The target is a PTS EIIA type-2 domain-containing protein from Companilactobacillus.

Target sequence: MEILDLLNKNQMDFNIDAKSQIEVIRDMAQMFLKDGVITDVDKYVESVMEREKTGTTGVGEGIAIPHGKANVVKTSSIAFAKLNTPVEWDALDGKKVSMVFMLSIPGGSESKEHLRVLSLLAQSLMDDDVIDALKVAETKDDIINIFKDKEITE

Starting minibinder: MSHKERFEARRLEFYESARKAMKDFIKKYGPLANTPEEREALYEGIYNMLEGMPLGQKALEEEAEAEAQ

Structure prediction before any mutation:
């Protein structure tokens, strides 16, 4: 399983205008709905916000990884967004969030898939070269190429 | 230093330490994870560290609140 098995251009948006954490999550859930990943935005957002109650998903460096496991999710997927205005996320480093990787996991899936998807993404985000490249990425192809290069090196 | 400033300093220190620990873990054990089972164990370690970070932040918040009272 690789990040590019879960992330595609239909699930990327470089121009999100939302001003709050829940608005960001809701706007990104609409991408999942449009692409057939989820069947119900409100139920999916509820699962994500329930997870946020146990601790921030703002992992630092301006990045958040909100995630939800719910029966309305049809397939595991990753959405990516760049935010036009940084948003408060109670992030681990105290910084506002400007890039979001949102993860969806089917409610009936084994817990190991949840663990694998999150760990795969976290491993990439602990690479400073990946972080630097994400910060200057301007196109959906730039995002694809960052993770394609990571797959080749591994 | 105000109570809020002390909390923010502790949060940043915790974040830097925890991020470094995760990077060091990946650097040390990533090259050793060559079978599917070893790769899964690597991911379990990364996951546990990742999920532990917001718990540590909450503990610092609780300590800061107790000190303010």
């Amino acid at each position: 399983m690789e990040i590019l098995d879960l992330l595609n251009k239909n699930q990327m948006d470089f121009n999100i205008d939302a001003k709050s954490q829940i608005e960001v999550i809701r706007d990104m859930a609409q991408m999942f709905l449009k692409d057939g990943v989820i069947t119900d935005v409100d139920k999916y957002v509820e699962s994500v916000m329930e997870r946020e109650k146990t601790g921030t998903t703002g992992v630092g460096e301006g990045i958040a990884i909100p995630h939800g496991k719910a029966n309305v999710v049809k397939t595991s997927s990753i959405a990516f967004a760049k935010l036009n205005t940084p948003v408060e996320w109670d992030a681990l480093d105290g910084k506002k969030v400007s890039m979001v990787f949102m993860l969806s996991i089917p409610g009936g899936s084994e817990s190991k898939e949840h663990l694998r998807v999150l760990s795969l993404l976290a491993q990439s985000l602990m690479d400073d070269d990946v972080i630097d490249a994400l910060k200057v990425a301007e196109t959906k192809d730039d995002i694809i190429n960052i993770f394609k290069d990571k797959e080749i090196t591994e | 230093m105000s109570h809020k400033e002390r909390f923010e300093a502790r949060r940043l220190e915790f974040y830097e330490s925890a991020r470094k620990a995760m990077k060091d873990f990946i650097k040390k054990y990533g090259p050793l994870a060559n079978t599917p089972e070893e790769r899964e164990a690597l991911y379990e370690g990364i996951y546990n560290m990742l999920e532990g970070m917001p718990l540590g932040q909450k503990a610092l918040e609780e300590e800061a609140e107790a000190e303010a009272q």

All structures here are computed, and each change in binding is a model's judgment of the interface, not a measurement.

The first variant, I26L in the binder's first helix, is predicted to bind far worse. Leucine touches the target's Gln123 and Met126 just as isoleucine does. Elsewhere, binder Tyr47 loses a backbone hydrogen bond to target Ser119, while binder Arg11 reaches target Gly94. Side-chain branching may matter here, but the contacts don't explain so large a drop.

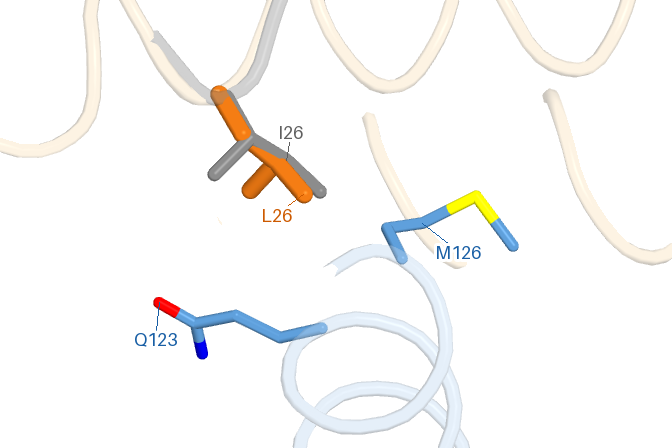
I26L beside target Gln123 and Met126, with the old side chain in gray, the new one in orange and target residues in blue. Each close-up shows one of several predicted models, with close polar atoms joined by dashes; the text counts only contacts that most of the models share.

With Q57F, in the second helix, predicted binding is weaker. The binder's glutamine rests against target Leu92 and hydrogen-bonds to the backbone of Asp90. Phenylalanine keeps the Leu92 contact but has no polar group to make the bond, a likely reason for the decline. Binder Glu40 also loses its salt bridge to target Lys112.

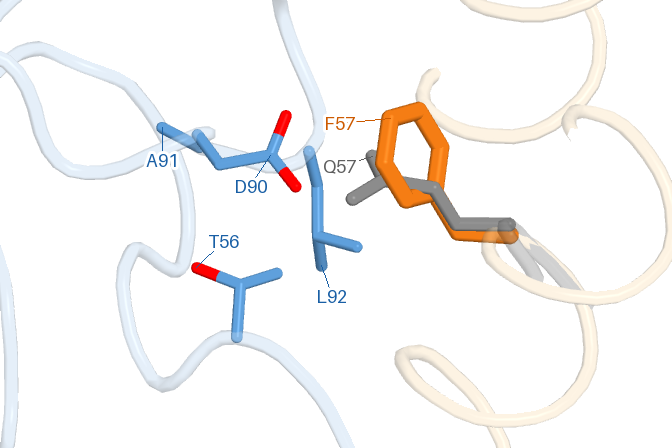
Q57F with target Thr56, Asp90, Ala91 and Leu92.

L42Y, also in the second helix, is predicted to boost binding. Leucine only grazes target Gln123, whereas the longer tyrosine lies against it and forms a hydrogen bond, so reach and a polar tip probably both help. Next door, binder Tyr43 picks up target Leu120. This variant replaces the starting design as the incumbent, the design that new mutations are added to and compared with.

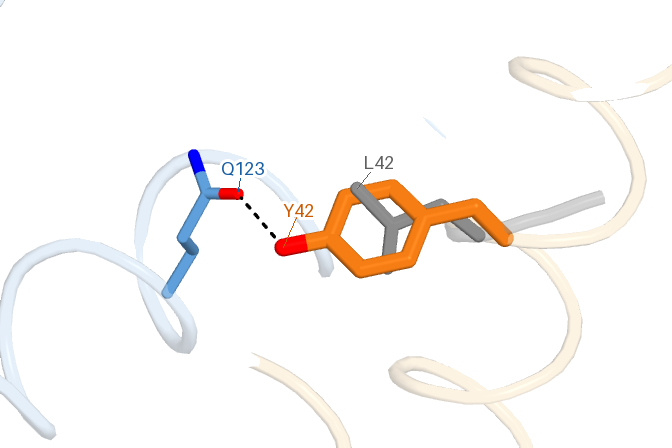
L42Y next to target Gln123.

M22L, in the first helix, leaves predicted binding about where it was. Either hydrophobic side chain can sit against target Met126. Binder Ile46 loses touch with target Gln123, and binder Leu50 with target Ile65 and Leu118, at no evident cost. The incumbent keeps Met22.

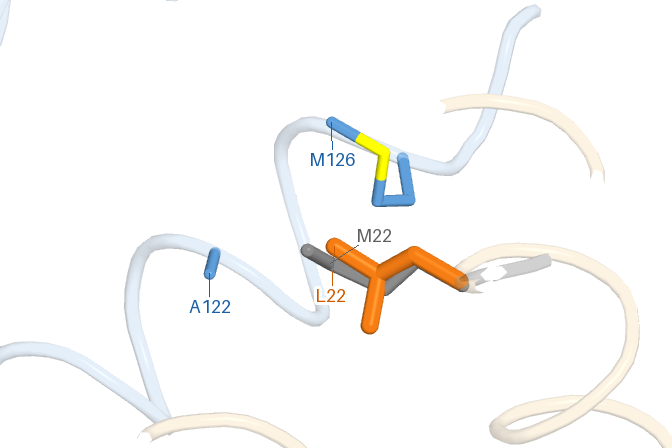
M22L with target Ala122 and Met126.

Earlier in that helix, Y15F also ranks level with the incumbent and is not kept. The ring still covers target Gly60, Leu92 and Asp93. Removing the hydroxyl removes a hydrogen bond to the target's Glu61, which apparently contributes little.

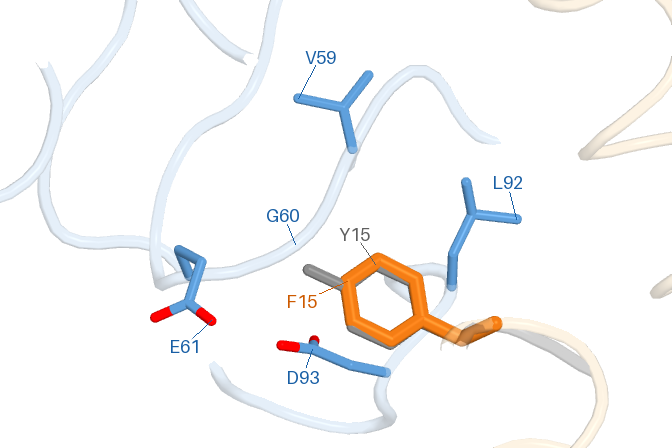
Y15F among target Gly60, Glu61, Leu92 and Asp93.

Predicted binding is far weaker with I46E, in the second helix. Isoleucine lies against target Ser119 and Gln123; glutamate hydrogen-bonds to Ser119 but gives up Gln123. Binder Tyr42 loses its hold on Gln123 too, and binder Tyr43 parts from target Leu120. One new hydrogen bond probably cannot pay for placing a charge in this uncharged patch and disturbing its neighbors.

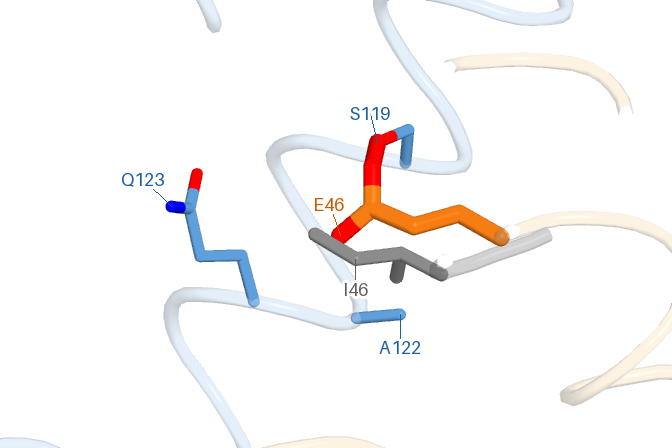
I46E facing target Ser119, Ala122 and Gln123.

Y15H is predicted to diminish binding. Histidine still meets target Leu92 and Asp93, but loses Gly60 and the hydrogen bond to target Glu61. Since phenylalanine does without that bond, the likelier cause is that a smaller, more polar ring covers these loops less well.

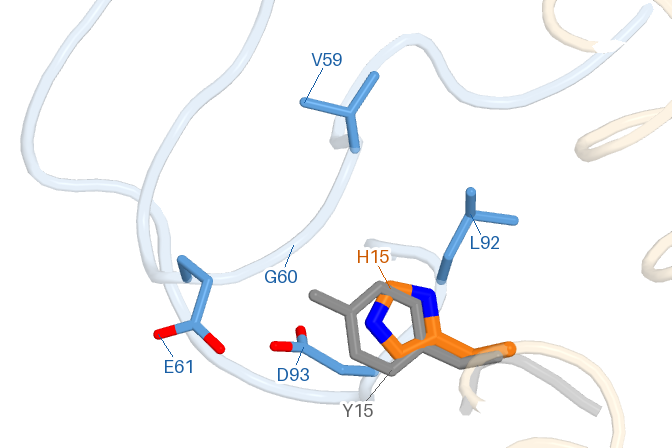
Y15H with target Gly60, Glu61, Leu92 and Asp93.

A variant pairing Y43L and P54I, both in the second helix, ranks better. Leu43 retains the tyrosine's contacts with target Ser119 and Leu120, including a backbone hydrogen bond to Ser119, and adds Arg116. Ile54 touches only target Gly55, where proline also touches Thr56, and binder Glu44 and Leu50 shed contacts. Leucine may fit the target helix more neatly, and removing a proline may steady the binder's own helix, but neither mutation is tested alone. Both enter the incumbent.

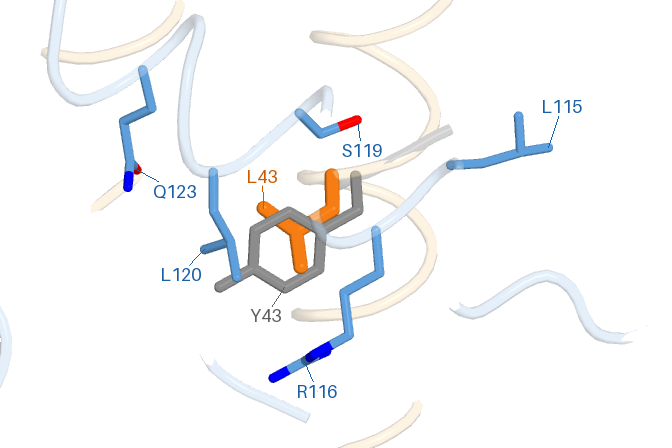
Y43L against target Arg116, Ser119 and Leu120.

E61A, late in the second helix, makes no appreciable difference to predicted binding. The binder's Glu61 sits near another negative charge, target Asp90, while alanine makes no lasting contact. Any repulsion seems to be mild, and the glutamate stays.

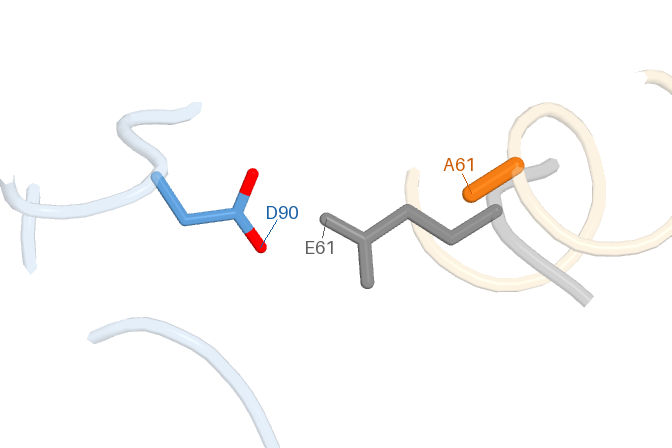
The binder's E61A near target Asp90.

The Y47R variant is about as likely to bind as the incumbent, by the model. Arginine preserves this second-helix position's contact with target Leu115, plausibly through its long hydrocarbon stem, but the backbone hydrogen bond to Ser119 goes. New salt bridges, from binder Arg19 to target Glu61 and from binder Glu40 to target Arg116, may compensate. Tyr47 remains.

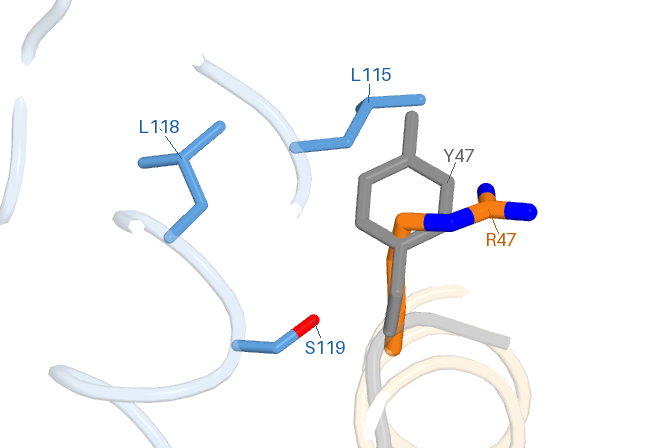
Y47R alongside target Leu115, Leu118 and Ser119.

With Q57H, predicted binding is stronger. Histidine keeps glutamine's contact with target Leu92 and its hydrogen bond to the Asp90 backbone. It also settles against Thr56 and Asp90 and bonds to the Asp90 side chain. Given phenylalanine's result, a ring seems useful here when it can also hydrogen-bond. The gain comes even though binder Arg11 loses its links to target Asp90, Ala91 and Asp93, and His57 joins the incumbent.

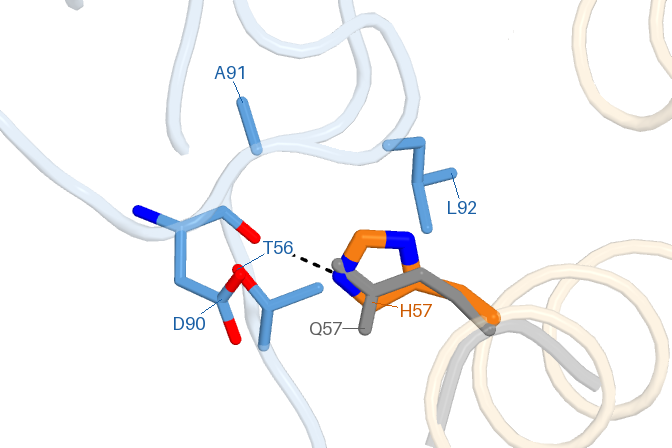
Q57H with target Thr56, Asp90, Ala91 and Leu92.

M22Y ranks far worse. Tyrosine still touches target Met126, but binder Arg19 loses its hydrogen bond to the backbone of target Leu125, and binder Ile46 slips off Gln123. That last loss also occurs with the tolerated leucine, so the more plausible problem is a bulky, polar-tipped ring crowding the area around Met126.

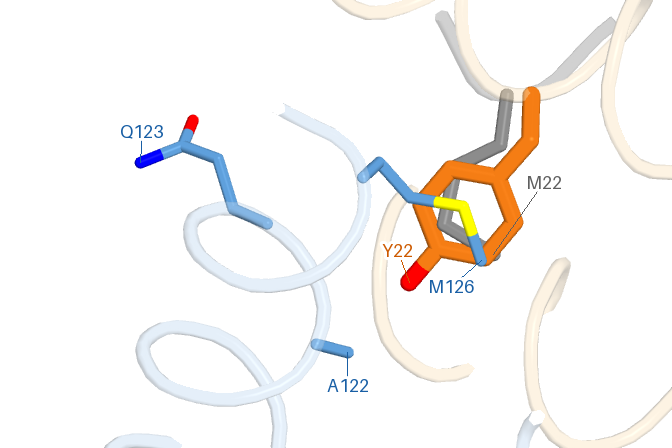
M22Y beside target Ala122, Gln123 and Met126.

The I46F variant is predicted to bind worse. Phenylalanine touches more of the target, adding Ala122 and Met126 to Ser119 and Gln123. Yet binder Arg19 again loses its bond to target Leu125, and binder Glu40 its salt bridge to target Lys112. The larger side chain may shift the binder enough to loosen these outlying contacts.

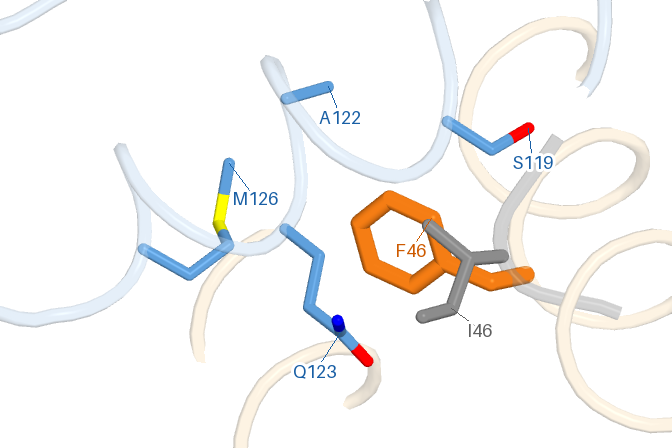
I46F with target Ser119, Ala122, Gln123 and Met126.

Together, G30K in the first helix and E61K in the second leave predicted binding essentially unchanged. Where glycine has no stable partner, Lys30 reaches target Gln123 and forms a salt bridge with Glu154. Lys61 turns the like-charge pairing with target Asp90 into another salt bridge, while binder Ile46 loses Gln123. Water may compete too well for these charges to offer much net gain. Neither lysine is kept.

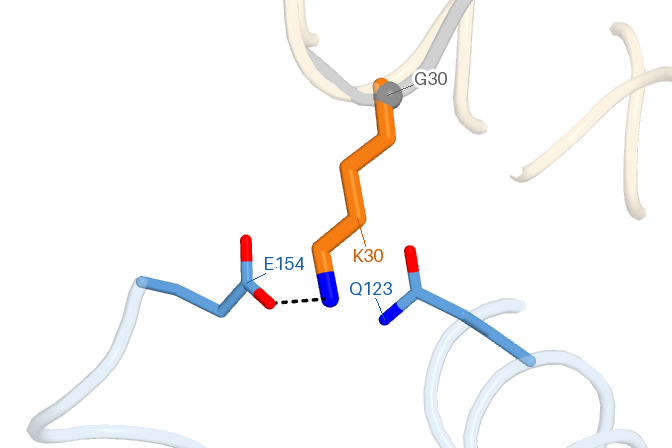
G30K with target Gln123 and Glu154.

Combining G30K with I46V also ranks on a par with the incumbent, which stays as it is. Lys30 makes the same new contacts, while the shorter valine holds target Ser119 but falls short of Gln123. Both mutations could be neutral, or a gain from one could cancel a loss from the other.

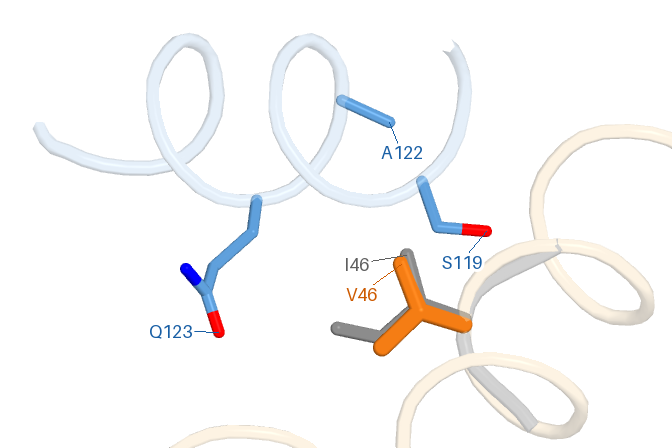
I46V facing target Ser119, Ala122 and Gln123.

A variant carrying Y42T and I54F is less likely to bind, by the model. Threonine gives up the tyrosine's contact and hydrogen bond with target Gln123. Phe54 trades target Gly55 for Thr56, Thr57, Val59 and Ile65, and among other shifts, binder Tyr15 and Arg19 lose contacts with target Glu61. Losing Tyr42 is a reasonable suspect given its earlier benefit, though the two effects cannot be separated.

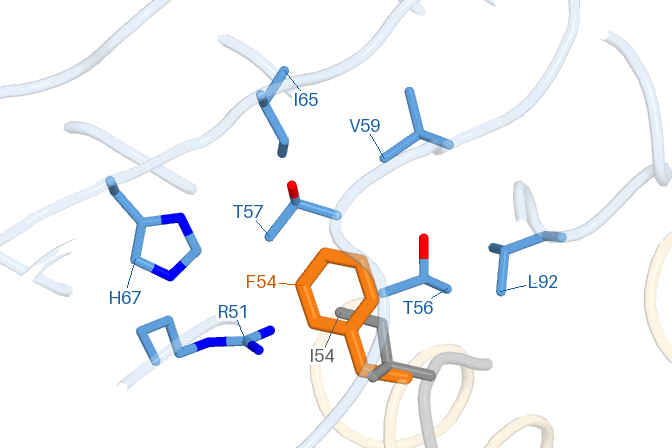
I54F among target Thr56, Thr57, Val59 and Ile65.

The best design overall carries L42Y, Y43L, P54I and Q57H. It is predicted to bind far better than the starting design, and the model is confident in its interface.

Final sequence: MSHKERFEARRLEFYESARKAMKDFIKKYGPLANTPEEREAYLEGIYNMLEGMILGHKALEEEAEAEAQ

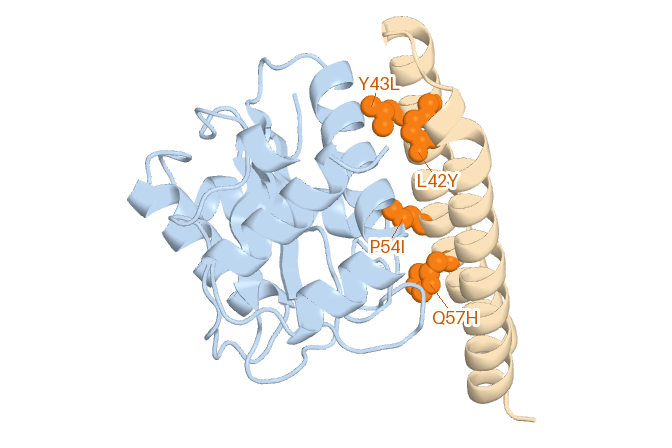
The whole final complex, with the target in pale blue, the binder in pale orange and side chains that differ from the start as orange spheres.

Against the target's helical stretch from Leu115 to Met126, the predictions favor medium-sized aliphatic side chains on the binder: methionine or leucine at 22, isoleucine at 26 and 46, and leucine at 43, whose benefit is seen only together with isoleucine at 54. Tyrosine at 42 supplies the length and polar tip to engage target Gln123. Against the target's loops, they favor tyrosine or phenylalanine at binder position 15, covering Gly60, Leu92 and Asp93, and histidine at 57, hydrogen-bonding to Asp90. Binder Arg19 and Lys23 pair with target Asp128 in both the starting and final models, although their importance is untested.

The predictions argue against large rings at binder positions 22 and 46, a negative charge at 46, leucine at 26, a small polar ring at 15 and a purely nonpolar ring at 57. Extra salt bridges from positions 30 and 61 bring no clear predicted gain. In these models, a side chain of the right size and polarity counts for more than one that simply touches more of the target.